Minibinder variants against an Acinetobacter isochorismatase

The target is an isochorismatase from Acinetobacter, and the sequence used here may be one domain of the protein. The site is mostly helical, with hydrophobic side chains set among small and polar ones.

Target sequence: MLYPMLKKIQFTPSQAKWQLSSTQSVLVLVGLQNLRMRAGIQDSDLMTHLIQISNKAKALDIPIVDLYGDDLIQGMQQLGEYASTHPQLIFAGQVTPMLKQILPHLQSVTEQICVIDDAIVLPNQEQHIQWIDNISAQGLHHMNSYSLTRLWNLSAPSEYVLSTKVLCLR

Starting binder, 63 residues: RRPRTPAEDRRFRRFAIALAMAVYSAQRDGLGEPTPAARELMQDILDNFPQADIEEIARLLAQ

Predicted starting complex, target first:
Amino acid sequence: MLYPMLKKIQFTPSQAKWQLSSTQSVLVLVGLQNLRMRAGIQDSDLMTHLIQISNKAKALDIPIVDLYGDDLIQGMQQLGEYASTHPQLIFAGQVTPMLKQILPHLQSVTEQICVIDDAIVLPNQEQHIQWIDNISAQGLHHMNSYSLTRLWNLSAPSEYVLSTKVLCLR
Amino acid sequence: RRPRTPAEDRRFRRFAIALAMAVYSAQRDGLGEPTPAARELMQDILDNFPQADIEEIARLLAQ
């Protein structure tokens, strides 16, 4: 009774490891220059979401890494340095074949990868739904841009919250 | 600028190794072979990271 009962009483802390925190996040924008050219013609909702999460990241001093397609080594080196101190990797932008292959493997060695599902681009809606379902089955997290900015605000250091509150009280 | 804590350093090593292997494999599968940049990254990993870490990540990434 003693040993098996003690093992069963142990709490389960896994949810605590994946509480979004603005001080532990890095925003990774994939192919942003290509998306700006596309969005200027066709997809204003995508650009709105990308602008909203980018502006929130800047306001909270959250690092932003731009990954260009052909300059992958520079982007990977920069991301590796941020990932050591900012283990929450928040992905948005173009879902390239390369990104599709590397994200599940990175998830196996880092626990806190999230995709912003209304700020990503795939060729069509069917591939978007299929890819989101696939990454969910593999344990990758996803959320929309509204949830991200809300959770970032809730986790922001008190100096950002206090300053905003003082301005509002005037 | 400050030295990494042991936990931060472990995260850095595991991430760097996993990323290099994933990029190498994805380029080999998609392009037929890795780019020179991906090969240099993998070689840097092999030269500078503990063999035990490399083997652990290789096992995790193997299917």

At the start, helix 1 of the binder lies against target stretches L72 to T85 and P97 to V109 and also reaches the target's L89, on a strand. Helices 2 and 3 add lighter contacts. All structures here come from a model, and all effects on binding are predicted from them, not measured. Each design is made from, and compared with, the parent sequence, meaning the best design so far.

The first design makes the change A26N in helix 1, where the alanine rests against target Q101. It ranks lower, and A26 stays. The model cannot place the variant reliably, so its contacts are unknown. A larger, polar amide may be hard to accommodate here without a well-placed hydrogen-bond partner.

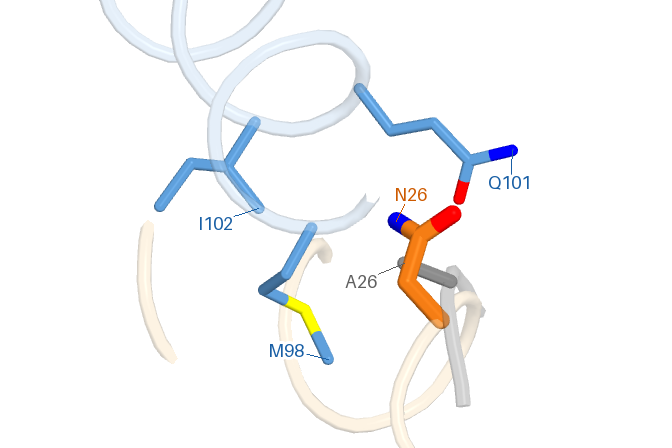
A26N laid onto the parent's pose near target M98, Q101 and I102, with the old side chain gray, the new one orange and target residues blue. The close-ups each come from a single predicted structure, whose polar contacts are dashed; a bond that most other predictions lack is treated as absent in the text.

V23F replaces a helix 1 valine that only grazes target M98 and I102. The change is expected to hurt and is dropped. No dependable binding geometry emerges, and one possibility is that the space beside the valine is too small for a rigid aromatic ring.

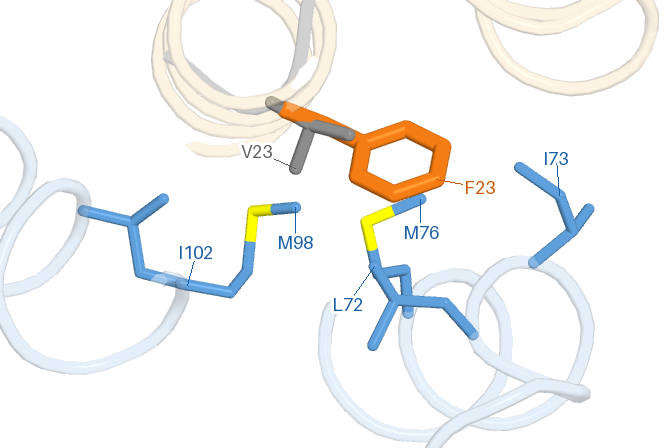
V23F laid onto the parent's pose, with target L72, I73, M76, M98 and I102.

The next design combines E8M, R14K and L61F. In helix 1, E8 lies against target S84 and T85 and R14 brushes target V109, while L61 in helix 3 contacts target H105. By the model, this design is less likely to bind, so none of the changes is kept. Its placement is uncertain, and the loss cannot be assigned to any one of them.

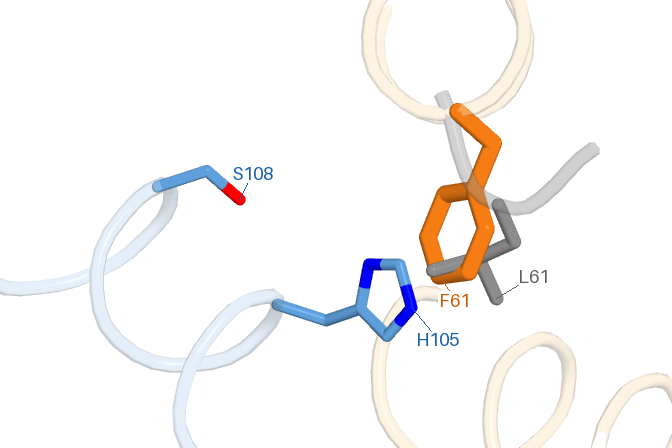
L61F, one of the three changes, with target H105 and S108.

R11K alters a helix 1 arginine that hydrogen-bonds to the backbone of target S84. The design ranks lower and is set aside. It has no reliable pose to inspect. Lysine keeps the positive charge, which suggests that arginine's reach or the hydrogen-bonding geometry of its guanidinium group is what matters.

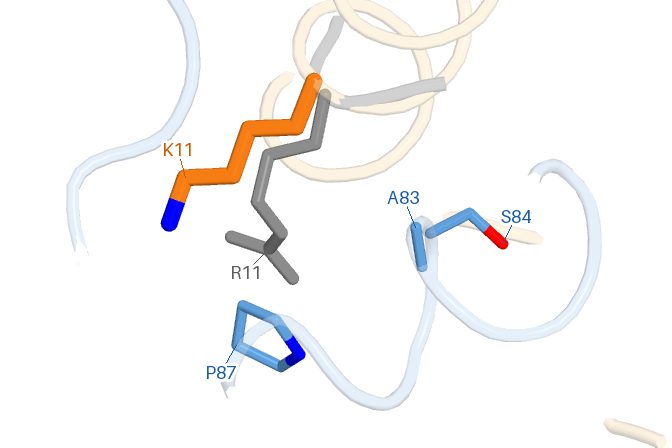
R11K laid onto the parent's pose, with target A83, S84 and P87.

In helix 2, L41Y replaces a leucine that scarcely reaches target I73 and M76. This design ranks far higher and becomes the parent sequence. The tyrosine lies against target I73, M76 and Q77, and the binder shifts, bringing its L60 onto target S108 and taking its Q27 off target M98. The longer side chain probably spans a gap left by leucine, with a ring suited to the hydrophobic residues and a hydroxyl compatible with the polar glutamine.

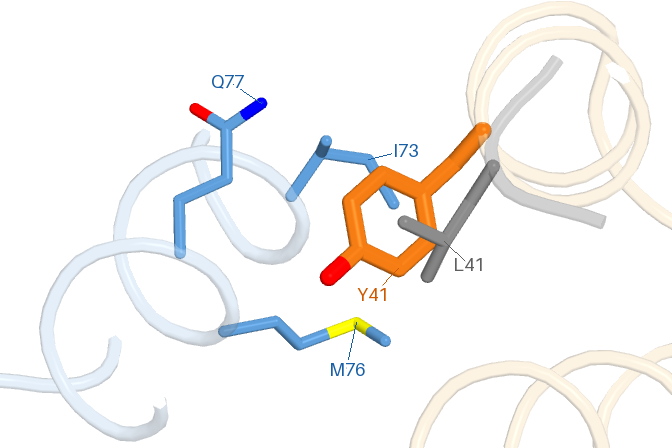
L41Y with target I73, M76 and Q77.

F12Y adds a hydroxyl to a helix 1 ring that sits on target G80 and E81. The change is expected to enhance affinity and is carried forward. Y12 keeps those contacts and extends to target S84. Glycine leaves the backbone exposed for a flat ring to cover, and a polar tip plausibly suits the neighboring glutamate and serine.

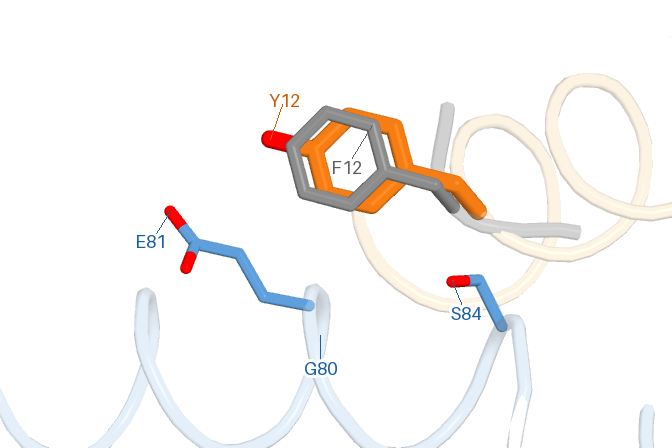
F12Y with target G80, E81 and S84.

M21R changes a helix 1 methionine in marginal contact with target L6. The ranking is about the same, and M21 stays. The arginine just brushes target H105, while binder L19 trades target L106 for I102. Neither side chain at position 21 engages much, which may explain the tolerance.

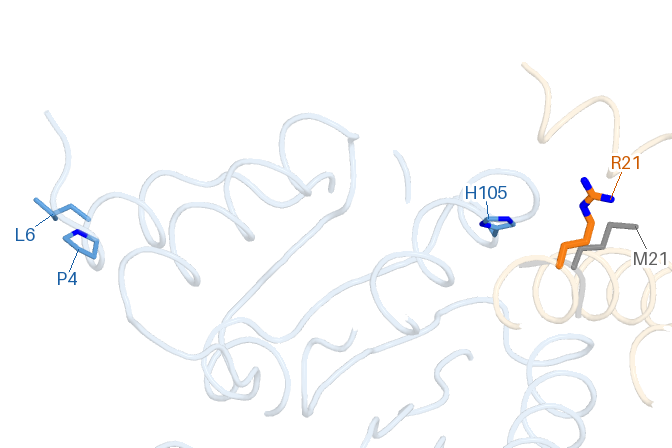
M21R with target P4, L6 and H105.

Q27K replaces a helix 1 glutamine that, in the current parent sequence, again lies against target M98. The design is far less likely to bind, by the model, and is discarded. Lysine still touches M98, and binder L19 gains target I102, so the contacts do not explain the drop. A positive charge beside a hydrophobic patch may be costly to strip of water.

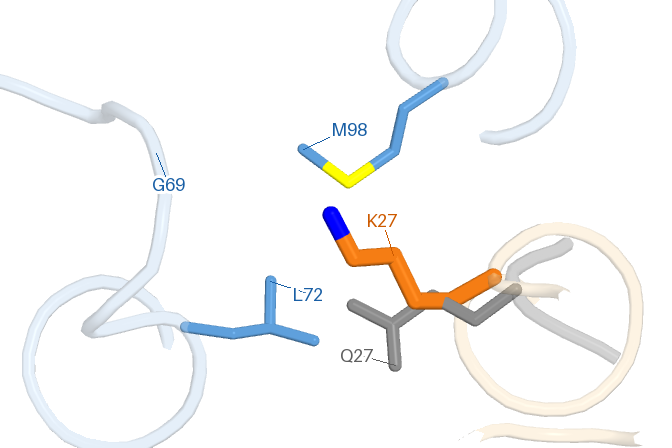
Q27K with target G69, L72 and M98.

R39I falls in helix 2, where the arginine has no consistent contact with the target. It ranks lower, so R39 remains. Isoleucine makes no lasting contact either, although binder V23 gains target I102. The interface offers no clear cause, but a branched hydrophobic residue may suit this part of the binder's own helix less well.

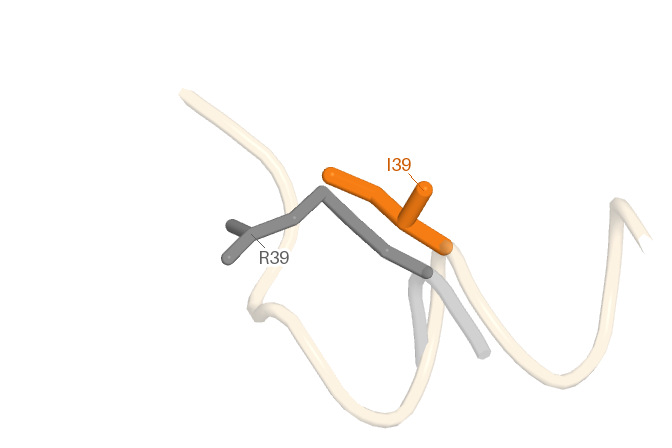
R39I, with no target residue close enough to draw.

L19V shortens a helix 1 leucine nestled against target M76, L79 and L106. The change is expected to reduce affinity and is not kept. Valine retains M76 and L106 but loses L79. Binder V23 and Y41 also come off target M76, while binder F15 gains it. The shorter side chain seems to fill this hydrophobic patch less completely and to unsettle the packing around it.

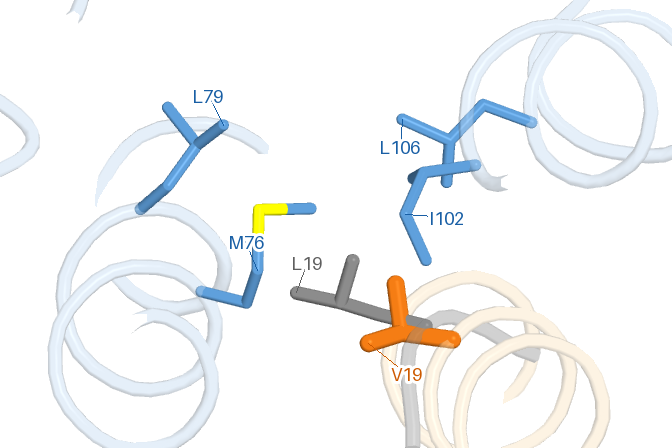
L19V with target M76, L79, I102 and L106.

L19P puts proline in place of the same leucine, which contacts target M76, L79 and L106. This design ranks far lower, and L19 stays. The model finds no convincing arrangement for the complex. Proline lacks both leucine's reach and the backbone NH needed for helical hydrogen bonding, so it probably distorts the main contact helix too.

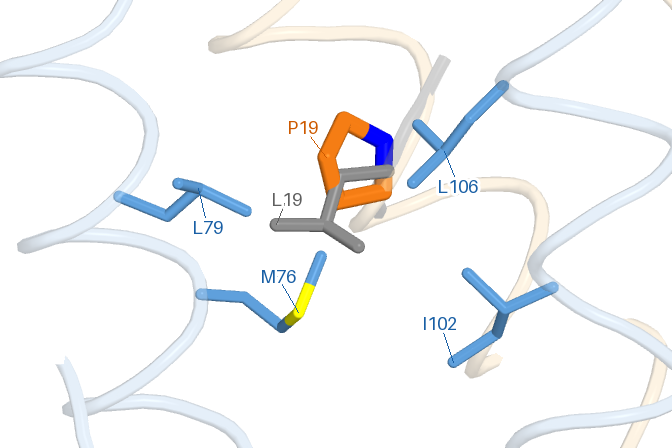
L19P with target M76, L79, I102 and L106.

E8R reverses the charge of a glutamate early in helix 1 that touches target T85. It is expected to hurt considerably, and the parent sequence stands. The arginine finds no stable partner on the target. Besides losing that contact, it adds positive charge to an arginine-rich part of the binder, which may destabilize the helix.

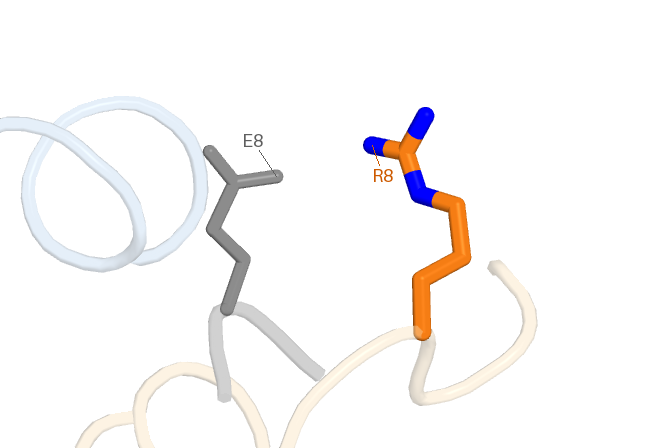
E8R, with the parent laid onto the new pose and no target residue close enough to draw.

A26L enlarges the helix 1 alanine, which now contacts target M98 and Q101. The design ranks higher and becomes the parent sequence. Leucine keeps those contacts and adds target P97, and binder Q27 gains target L72. Asparagine, similar in size, ranks lower on an earlier parent, so the benefit likely comes from nonpolar surface meeting the proline and methionine.

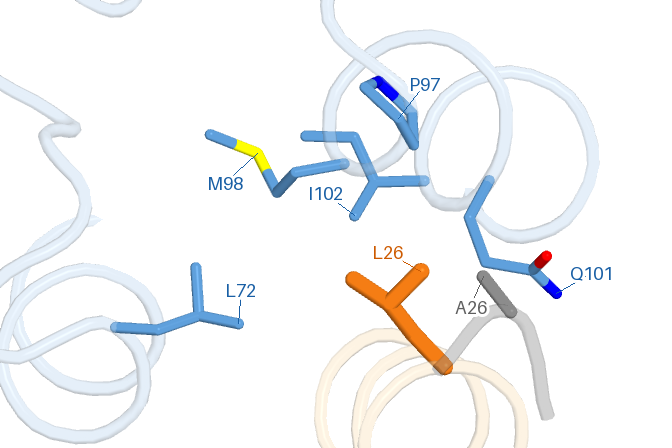
A26L with target L72, P97, M98, Q101 and I102.

G30L adds a side chain one turn further along helix 1, where glycine has no persistent target contact. By the model, the design is much less likely to bind, and it is set aside. The new leucine does not engage the target either. Binder F15 moves from target V109 and T110 to L79 and G80, and binder R11 loses target P87. The added bulk may change how the helix sits without earning a contact of its own.

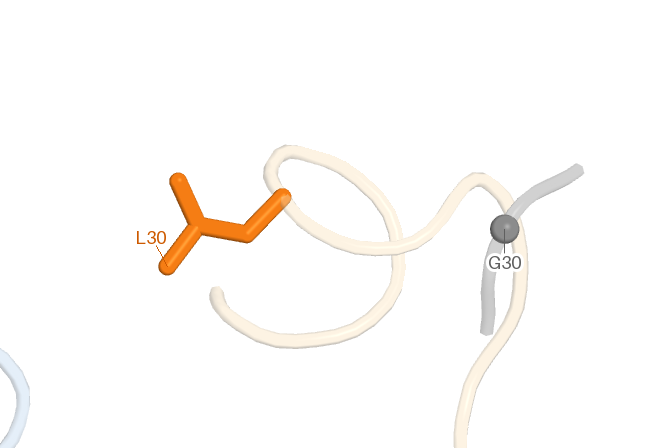
G30L, with the parent laid onto the new pose and no target residue close enough to draw.

The next design combines L26A and G30L in helix 1 with A38M in helix 2. In the parent sequence, L26 covers target P97, M98 and Q101, G30 has no regular partner, and A38 grazes target I73. Together the changes are expected to help, and all three are carried forward. L30 now covers target P97, M98 and Q101, A26 keeps M98 and Q101, and M38 reaches target M76. Binder F15 gains target L79, G80 and L89, while binder E8, R11 and R14 lose target S84, P87 and V109, respectively. Since G30L alone ranks far lower, leucines at 26 and 30 may compete for one patch, with alanine making room. No design separates that effect from the contribution of M38.

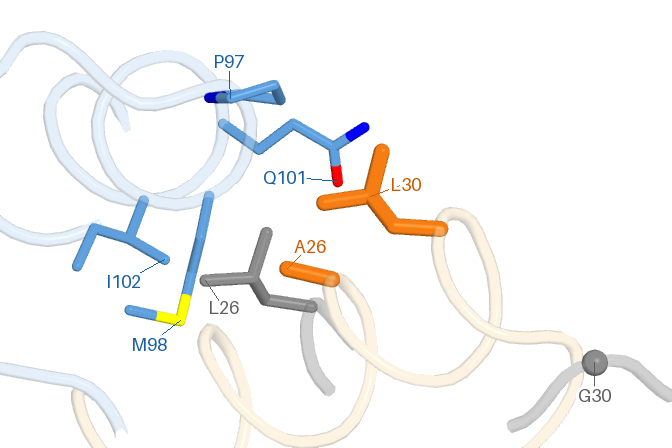
L26A and G30L, with the parent laid onto the new pose, beside target P97, M98, Q101 and I102.

A26S adds a hydroxyl to the restored alanine, which sits against target M98 and Q101. The ranking is essentially unchanged, and A26 stays. Serine touches and hydrogen-bonds to target Q101, and binder D29 also bonds to Q101, but position 26 loses M98. The new bonds may only repay the lost nonpolar contact and the cost of displacing water.

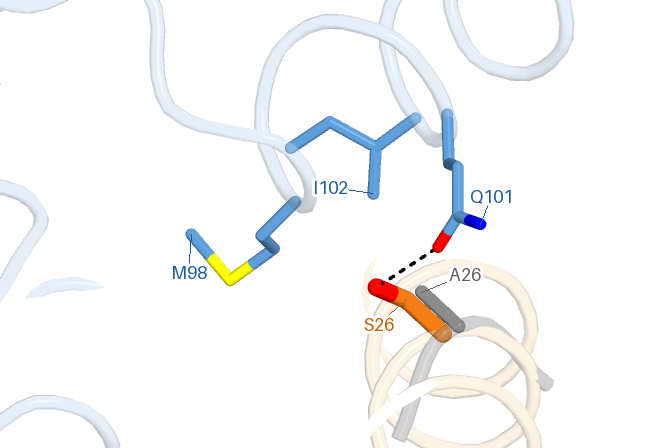
A26S with target M98, Q101 and I102.

L61F, now on its own, replaces the helix 3 leucine that leans on target H105. By the model, the design is about as likely to bind as the parent sequence, which is retained. Phenylalanine contacts the same histidine, while binder E8 gains target S84 and binder F15 loses target V109. Either hydrophobic side chain appears adequate here.

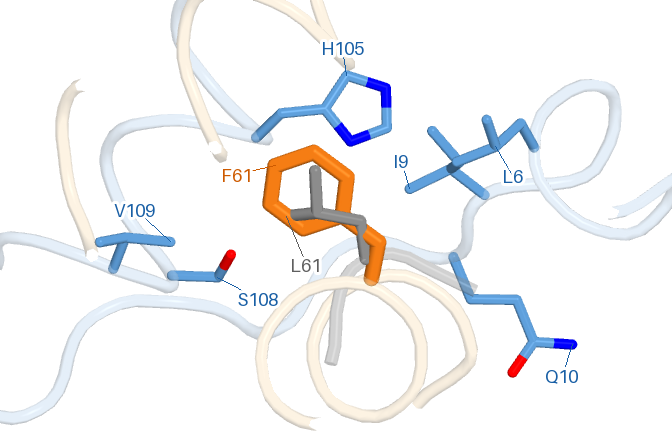
L61F with target L6, I9, Q10, H105, S108 and V109.

M42V changes a helix 2 methionine that makes no sustained contact with the target. The change is expected to be roughly neutral and is not adopted. Valine also stays off the target, while binder M38 gains target I73 and binder L19 loses target L79. Position 42 probably contributes little to the interface.

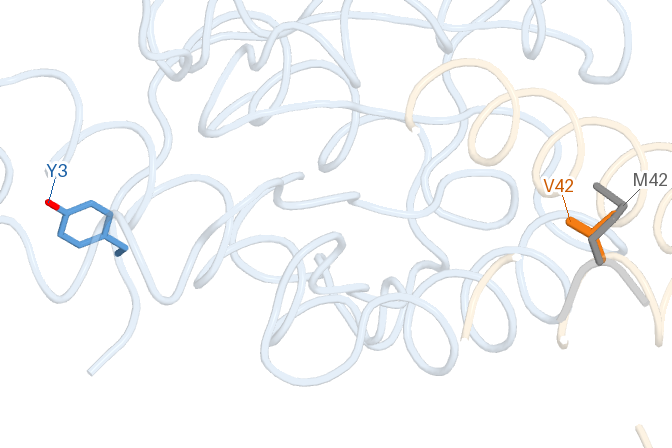
M42V with target Y3.

The best design overall is the one produced by L26A, G30L and A38M together. It differs from the start by F12Y, G30L, A38M and L41Y, ranks far higher, and has a confidently predicted interface.

Final sequence: RRPRTPAEDRRYRRFAIALAMAVYSAQRDLLGEPTPAMREYMQDILDNFPQADIEEIARLLAQ

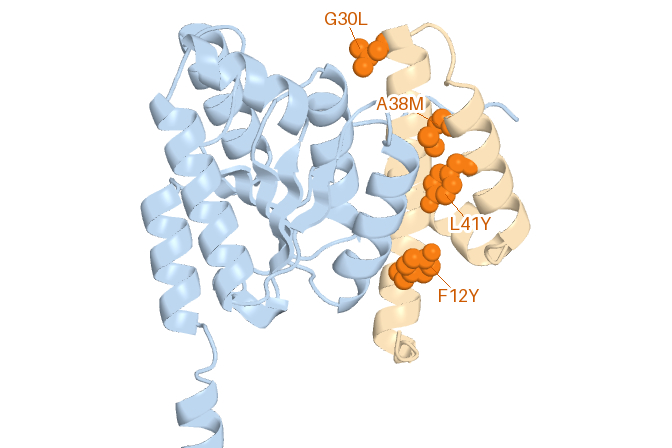
The whole final complex, with the target pale blue, the binder pale orange and side chains that differ from the start as orange spheres.

The predictions favor a binder with an unbroken helix 1 that presents a hydrophobic face. Binder F15 spreads over target L79, G80, A83, L89, L106 and V109, and a leucine at 19 reaches target M76, L79 and L106. Compact residues complete the face: binder A18 on target V109, A22 on target I102 and H105, and V23 on target M76, M98 and I102. Target P97, M98 and Q101 are best served by a single leucine, at binder position 26 or, in the top design, at 30 together with A26 and M38.

Tyrosine is favored where nonpolar and polar surfaces meet, most strongly at binder position 41 against target I73, M76 and Q77, and also at 12 over target G80 and E81. Binder M38 adds contact with target M76, and binder L60 and L61 meet target S108 and H105, with phenylalanine tolerated at 61. At the polar end, the predictions favor keeping binder E8 by target T85 and binder R11 on the backbone of target S84. Binder R4 forms a modelled salt bridge with target E81, although no design tests it.

The predictions weigh against valine or proline at binder position 19, phenylalanine at 23, asparagine at 26, and leucines at both 26 and 30. They also disfavor arginine at 8, lysine at 11 or 27, and isoleucine at 39.